# Fitting a nanobody to a Bacteroidota dehydrogenase

How can a binder cover oily side chains without stranding the polar groups beside them? This site on a dehydrogenase from Bacteroidota mixes aromatic rings with amides, hydroxyls and charges, and any polar group that loses its water needs a new partner. All structures here are computed, and each outcome reflects a prediction model's assessment of the interface, not a measurement.

Target sequence: MKQQLTVTIVCIGTLLSFTKKNKTMEIEKIKNTITHNYVHGAFNETNIEAFKHTFHPEFSIINIQENGSFFLFTRDMWIDVLQKRKKDKSFDYSSIALTPKYKHVDITANKASVTLDLLLNDKVVYTDFLLLIKVEDDWKIVSKIYHEH

Starting nanobody: QVQLVESGGGLVQAGGSLRLSCAASGFTSSTPSMAWFRRAPGKEREFVAAINSYNGITYYTDSVKGRFTISRDHAKNTVSLQMNSLRPEDTAVYYCARLQNVAFYENEGFLDYWGQGTRVTVSA

In silico complex, binder last:
Amino acid sequence: MKQQLTVTIVCIGTLLSFTKKNKTMEIEKIKNTITHNYVHGAFNETNIEAFKHTFHPEFSIINIQENGSFFLFTRDMWIDVLQKRKKDKSFDYSSIALTPKYKHVDITANKASVTLDLLLNDKVVYTDFLLLIKVEDDWKIVSKIYHEH
Amino acid sequence: QVQLVESGGGLVQAGGSLRLSCAASGFTSSTPSMAWFRRAPGKEREFVAAINSYNGITYYTDSVKGRFTISRDHAKNTVSLQMNSLRPEDTAVYYCARLQNVAFYENEGFLDYWGQGTRVTVSA
């Protein structure tokens, strides 16, 4: 009776520790893919393959106009921008180079939301709200809204 | 109320100069990032120039590089477009708008609070 209760308590504690470790690993995966494939890949350089890896084909930036209408800036539209920049050897990436500062990463099953600040020269210029879905083993960005400071 | 108002359009001979102004009011910051677009008769609106209000960096479409200069006057809360060496193909209505995302300055979907436009006519 005491040994079975002790084993049960230890197994429950081990499962809780394993679950916390897995959540920490998934948070780091999300931060790594956002930092390298989104922030560096799309703004600091034109790494189109990294961008395609992390952005879901149905991704868009949802942009609200002053009259309340939507403009959806799609993944394909963003790829077109990156392709033009890659061809333009005179393009100054320092003019749009951003550094991320994470505020929130929330994970439920294969869904996540991320809030981060994007800094230019140590000043916050944007706050992003990202939605992600895990597809197989990779976190994909499916939607973005943002605020300009 | 947030508003952008263009001024300074007119008739000018080829080779001449013109200065457009865009007055901003009702924004919480002093002067937002802004862009100039133009629409020639029978054509779609096209990007001309933009300025990043944070760091002052400027962007130009190729056909105006070296001829046009976008600048900001913090004291007057205005953005100006100095247009030199004007050509007949520069004939258009010129619009200013607030740039919501400086990273995508040429995309109209990131521009709002469009002004009414000011007409520029360049005669041969």

Numbering runs sequentially along each chain, without an antibody scheme. Every replacement is made in the binder and compared with the reference, the best design so far, which is initially the starting nanobody.

## Round 1: N52I

Problem. In CDR2, binder N52 only grazes target S95 and L120. What happens when its amide gives way to a hydrocarbon?

Solution. The replacement is predicted to be tolerated, and the reference stays. I52 finds no lasting partner, while binder Y54 gains a hydrogen bond to the backbone of target S95. Shifts among neighbouring contacts may balance out.

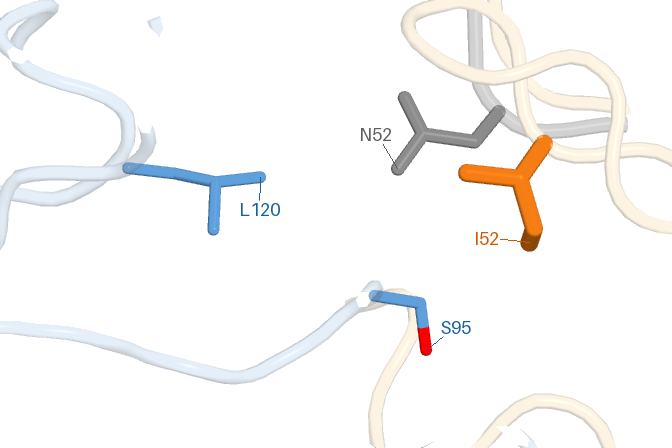
N52I beside target S95 and L120, with the old side chain gray, the new one orange and target residues blue. Only one of the repeated predictions is pictured each time, with dashes for its possible hydrogen bonds; a bond that most other predictions lack is treated as absent in the text.

## Round 2: Y54S

Problem. Binder Y54, in CDR2, rests against target L120 and K123 and hydrogen-bonds to the L120 backbone. How does a much smaller hydroxyl side chain compare?

Solution. It ranks about level and is not kept. S54 hydrogen-bonds to the backbone of target H149, and binder D62 and K65 reach target S90. These polar contacts may offset the missing ring.

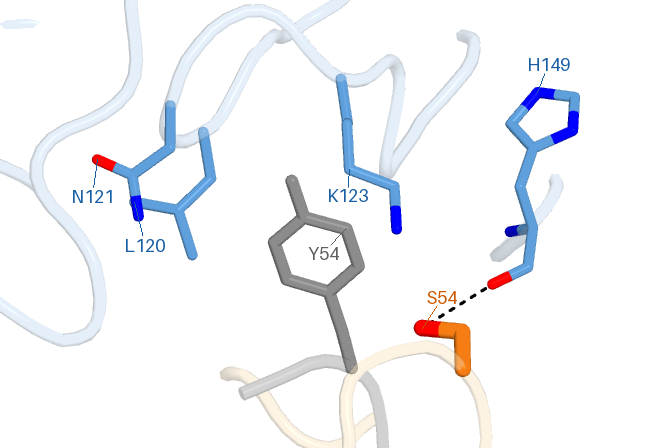
Y54S with target L120, K123 and H149.

## Round 3: Y54I

Problem. Isoleucine has no hydroxyl for the bond that binder Y54 makes to target L120. How does it fare?

Solution. Again the ranking is essentially unchanged, and tyrosine stays. I54 leans on target V125. Since aromatic, small polar and aliphatic residues perform alike, this position appears permissive.

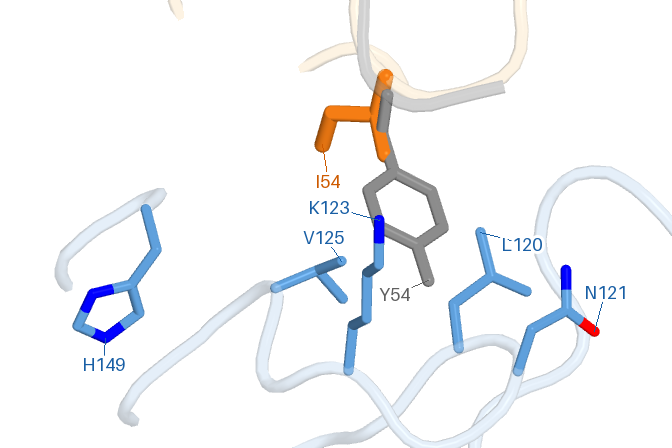
Y54I with target L120, K123 and V125.

## Round 4: A103K

Problem. In CDR3, binder A103 touches target F43, and its backbone hydrogen-bonds to target R85. What does lysine do here?

Solution. Lysine is predicted to be severely damaging and is dropped. The variant cannot be placed reliably, so its contacts are unknown. A positive charge is plausibly costly between an oily ring and an arginine.

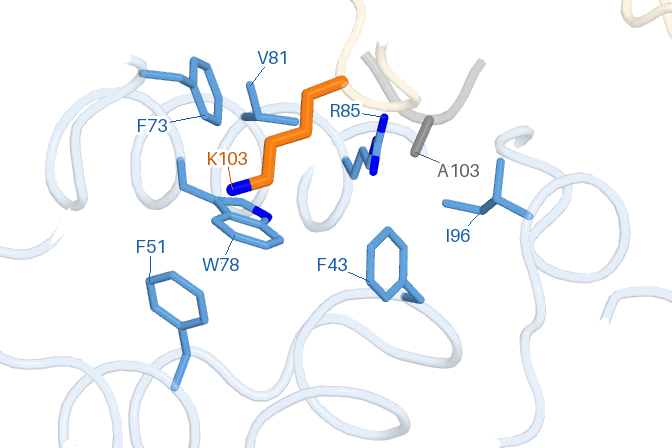
A103K overlaid on the reference pose, with target F43, W78, R85 and I96.

## Round 5: D112N

Problem. Binder D112, in CDR3, lies at the edge of contact with target E66. Does removing its negative charge matter?

Solution. The variant ranks alongside the reference, which stands. N112 only brushes target Q65 and E66. Binder R98 gains a salt bridge to target E148, while hydrogen bonds to target N63 disappear. Any repulsion between the original acids is probably minor.

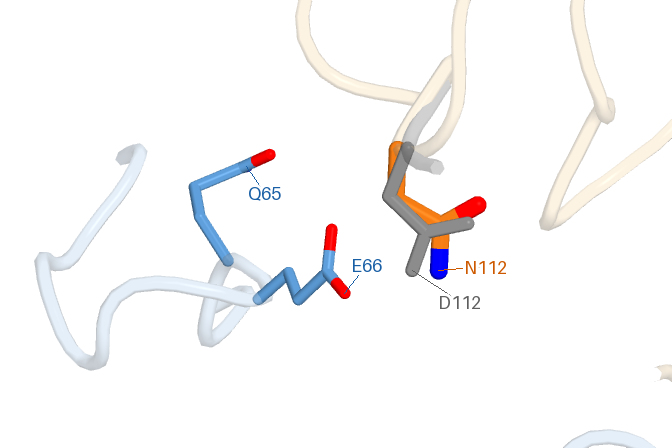
D112N with target Q65 and E66.

## Round 6: A103L

Problem. Binder A103 offers target F43 just a methyl group. What follows from a larger hydrocarbon?

Solution. Leucine is predicted to be tolerated, though alanine is retained. L103 keeps the old contacts and adds target I96, L98 and Y126. There is apparently room here, suggesting that lysine's difficulty is charge more than bulk. Extra contact alone does not ensure a better rank.

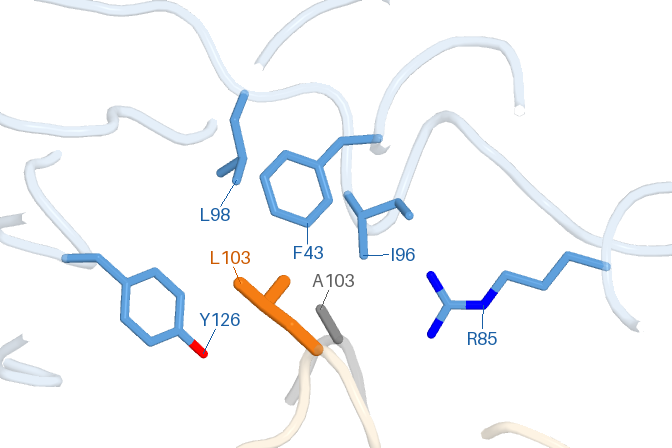
A103L with target F43, I96, L98 and Y126.

## Round 7: F110P

Problem. Binder F110, in CDR3, sits among target I61, N63, F71, F73 and Y146. How does proline's ring serve in its place?

Solution. The design ranks far worse and is discarded. No dependable bound arrangement emerges. Proline probably cannot span this aromatic surface, and its constrained backbone may also distort the loop.

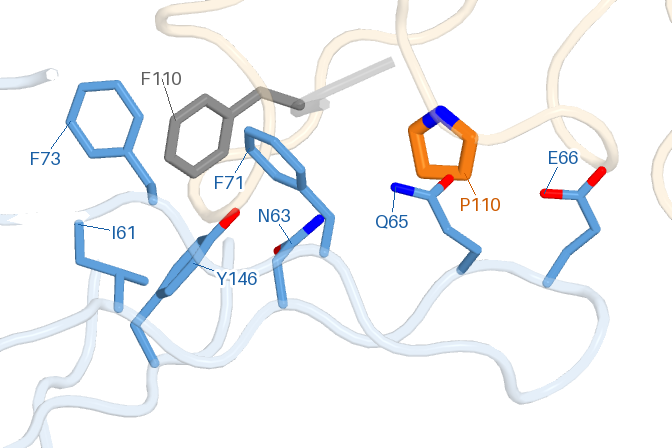
F110P overlaid on the reference pose, with target F71, F73 and Y146.

## Round 8: N101I

Problem. Binder N101, in CDR3, lies against target Y126 and Y146. What is the effect of a nonpolar residue beside these rings?

Solution. The predicted effect is strongly damaging, so N101 remains. The complex is too uncertain to supply contacts. Tyrosines carry hydroxyls as well as rings, and a branched side chain unable to hydrogen-bond may suit them poorly.

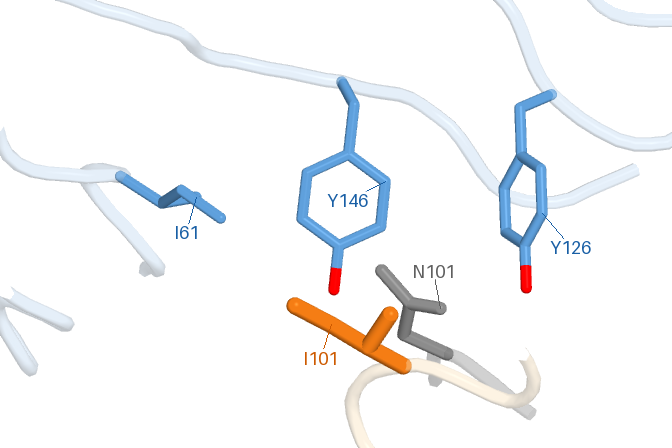
N101I with target I61, Y126 and Y146.

## Round 9: N107Y

Problem. Binder N107, in CDR3, meets target F71 and F73. How does the bulkier tyrosine compare?

Solution. It ranks better, and N107Y enters the reference. Y107 still meets both phenylalanines, extends to target M77 and V81, and hydrogen-bonds to the M77 backbone. The ring likely covers more hydrophobic surface while giving its hydroxyl a partner.

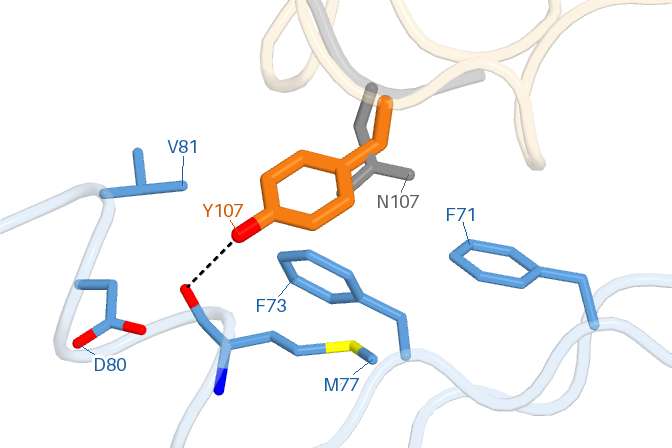
N107Y with target F71, F73, M77 and V81.

## Round 10: Y59L

Problem. In the new reference, binder Y59 of CDR2 touches target F91 and S95 and hydrogen-bonds to the latter. What changes with leucine?

Solution. This replacement is predicted to be damaging and is set aside. L59 scarcely reaches S95, and binder N52, Y54 and Q100 also lose hydrogen bonds. Tyrosine's reach and hydroxyl seem to help seat CDR2.

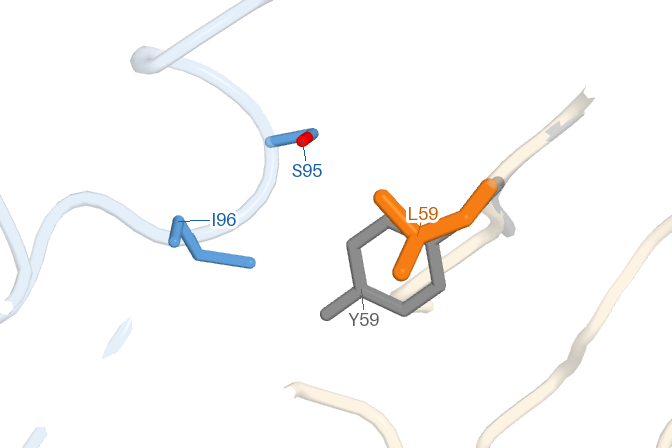
Y59L near target S95 and I96, with the earlier binder overlaid on the new pose.

## Round 11: N55T

Problem. Binder N55, in CDR2, hydrogen-bonds to the backbone of target S95. How does another small polar residue perform?

Solution. Threonine ranks worse, leaving the reference as it is. T55 touches target L120 instead of making that bond, and binder Y59 loses its close packing against S95. The shorter, branched side chain probably cannot reproduce the amide's geometry.

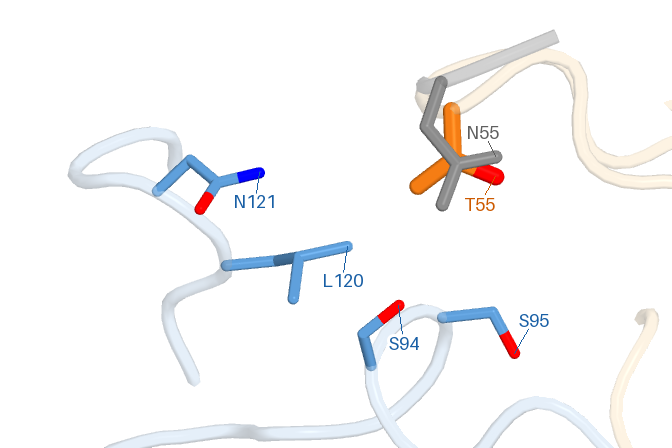
N55T with target S95 and L120.

## Round 12: I57G

Problem. Binder I57, in CDR2, rests on target S95. What comes of removing the side chain altogether?

Solution. Removal is predicted to be tolerated, but is not carried forward. G57 hardly contacts S95, while binder Y59 gains a hydrogen bond to that residue's backbone. Isoleucine's bulk seems to contribute little.

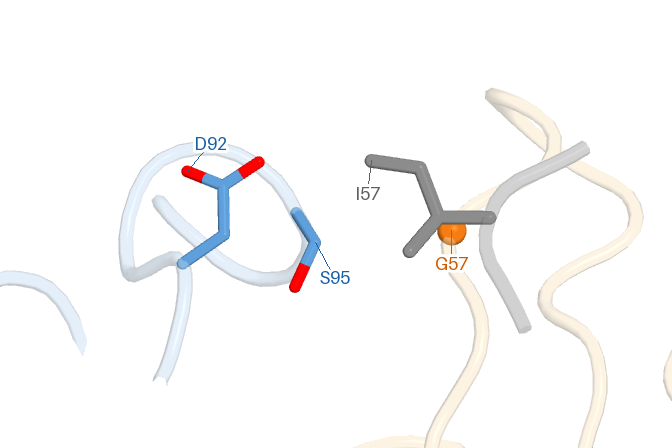
I57G with target D92 and S95.

## Round 13: F110Y

Problem. Binder F110 still contacts target I61, N63, F71, F73 and Y146. What does adding a hydroxyl do?

Solution. The variant ranks worse, and phenylalanine stays. Y110 loses I61 and Y146, and polar contacts rearrange elsewhere, including a new salt bridge from binder E106 to target R85. The hydroxyl may force the ring out of its preferred seat.

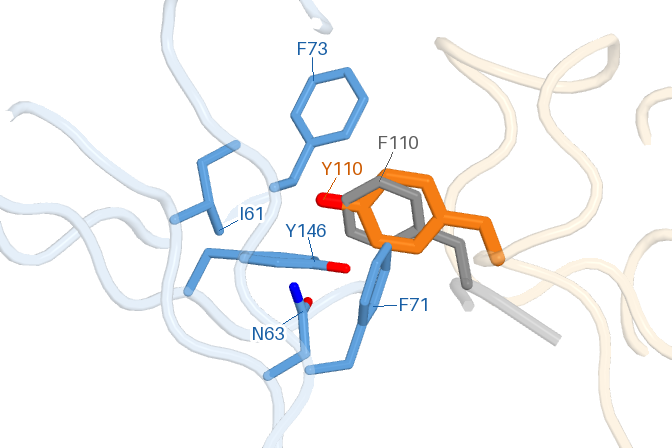
F110Y with target I61, N63, F71, F73 and Y146.

## Round 14: N101H

Problem. Besides touching target Y126 and Y146, binder N101 now hydrogen-bonds to Y126 and, through its backbone, to target E148. How does histidine fare?

Solution. Histidine is predicted to be advantageous and joins N107Y in the reference. H101 gives up the E148 bond but keeps both tyrosine contacts and the Y126 bond, and also reaches target F43. A flat, polar ring plausibly adds packing while preserving the hydrogen bonding that isoleucine lacks.

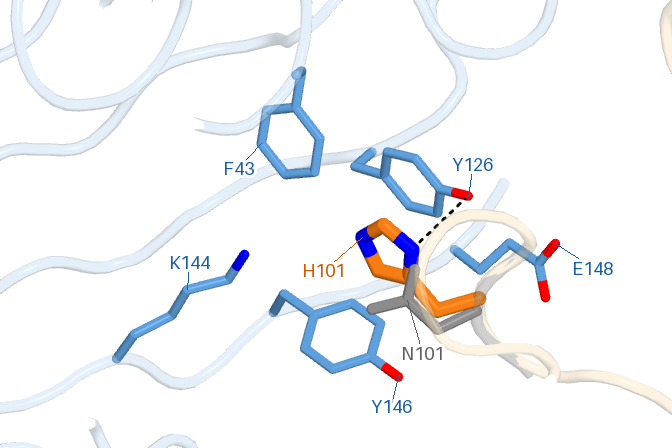
N101H with target F43, Y126, Y146 and E148.

## Round 15: F110G

Problem. With H101 present, binder F110 touches target N63, F71, F73 and Y146. What results from glycine here?

Solution. It ranks far worse and is rejected. G110 retains only a glancing contact with F71, and binder N52 and Y59 lose hydrogen bonds to target S95. Together with proline and tyrosine, this suggests a need for a large, wholly nonpolar ring.

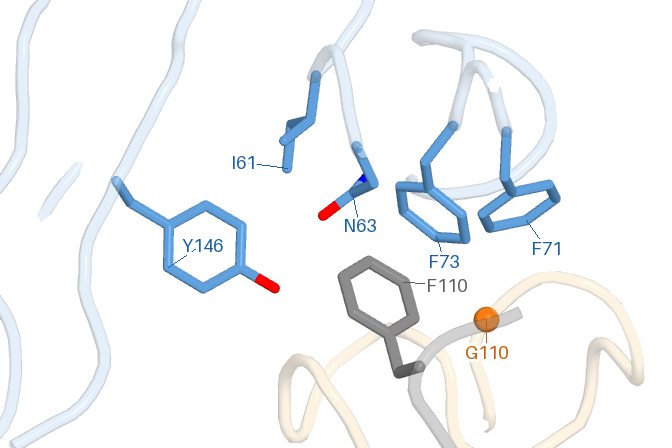
F110G with target N63, F71, F73 and Y146.

## Round 16: I57S

Problem. Binder I57 presents a hydrocarbon to target S95. What happens with serine instead?

Solution. The design ranks better, so I57S is added to the reference. S57 touches the same residue, and the contacts do not explain the gain. Because glycine makes no difference, the polar hydroxyl may matter more than the loss of bulk.

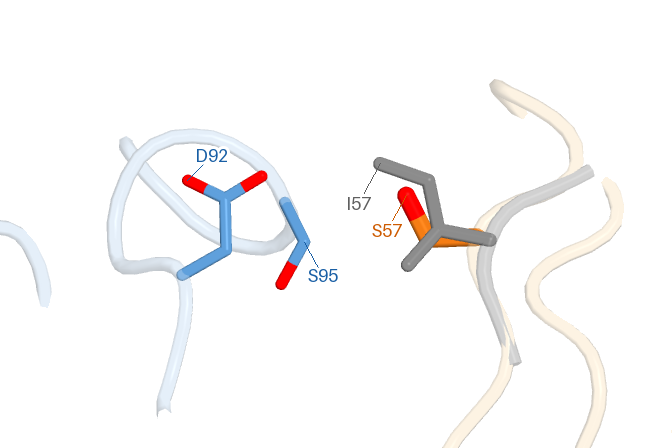
I57S with target D92 and S95.

## Round 17: Y107V

Problem. Binder Y107 spans target F71, F73, M77 and V81 and hydrogen-bonds to the M77 backbone. How does a compact hydrophobic residue compare?

Solution. Valine is predicted to be highly damaging, and Y107 is kept. The binder's placement becomes uncertain. Hydrophobicity alone seems insufficient, since valine lacks the flat, polar-tipped shape of both tyrosine and asparagine.

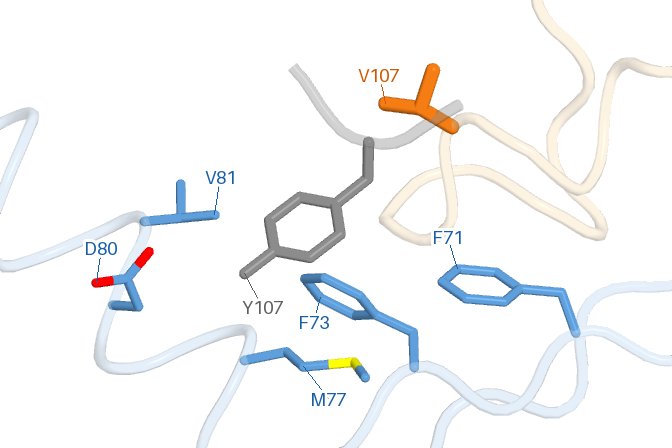
Y107V overlaid on the reference pose, with target F71, F73, M77 and V81.

## Round 18: L99F

Problem. Binder L99, in CDR3, makes only marginal contact with target E148. What does an aromatic ring change?

Solution. The variant ranks far worse, and leucine stays. F99 is similarly peripheral, binder R98 gains a salt bridge to E148, and binder D112 loses contact with target E66. These shifts do not explain so large a drop, though the ring might disturb the loop's own packing.

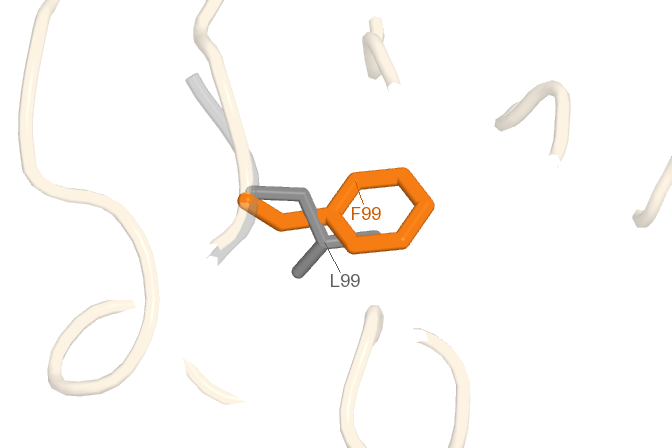
L99F, with no target residue near enough to be drawn.

## The resulting design

The best design overall is I57S+N101H+N107Y, which ranks far better than the start and has a confidently predicted interface.

Final sequence: QVQLVESGGGLVQAGGSLRLSCAASGFTSSTPSMAWFRRAPGKEREFVAAINSYNGSTYYTDSVKGRFTISRDHAKNTVSLQMNSLRPEDTAVYYCARLQHVAFYEYEGFLDYWGQGTRVTVSA

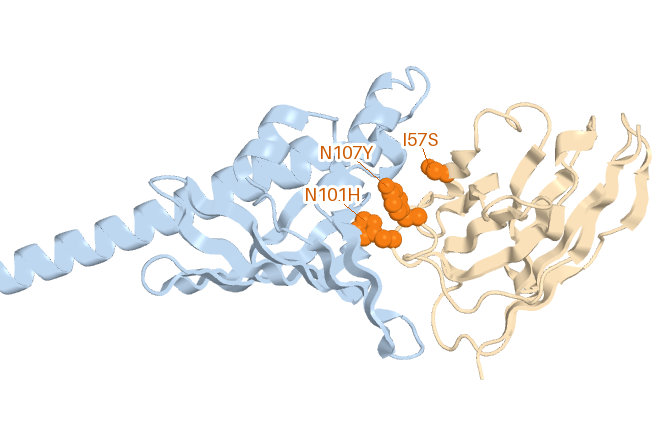
The final complex, with the target pale blue, the binder pale orange and the side chains of I57S+N101H+N107Y as orange spheres.

## What this target wants from a binder

The predictions favor a CDR3 that meets the target's aromatic surface with rings of its own: phenylalanine at 110, tyrosine at 107 reaching target M77, and histidine at 101 bonding to target Y126. Binder F104 shares this surface, although no round tests it. Position 103 accepts nonpolar alanine or leucine.

In CDR2, they favor polar residues around target S95, namely binder N55, S57 and Y59. Positions 52, 54 and 112 appear more forgiving, at least in the starting design.

The changes to avoid most, by prediction, are lysine at 103, isoleucine at 101, valine at 107, proline or glycine at 110, and phenylalanine at 99. Even the conservative F110Y and N55T rank worse, as does Y59L, so shape and hydrogen-bond geometry seem to matter as much as chemical class.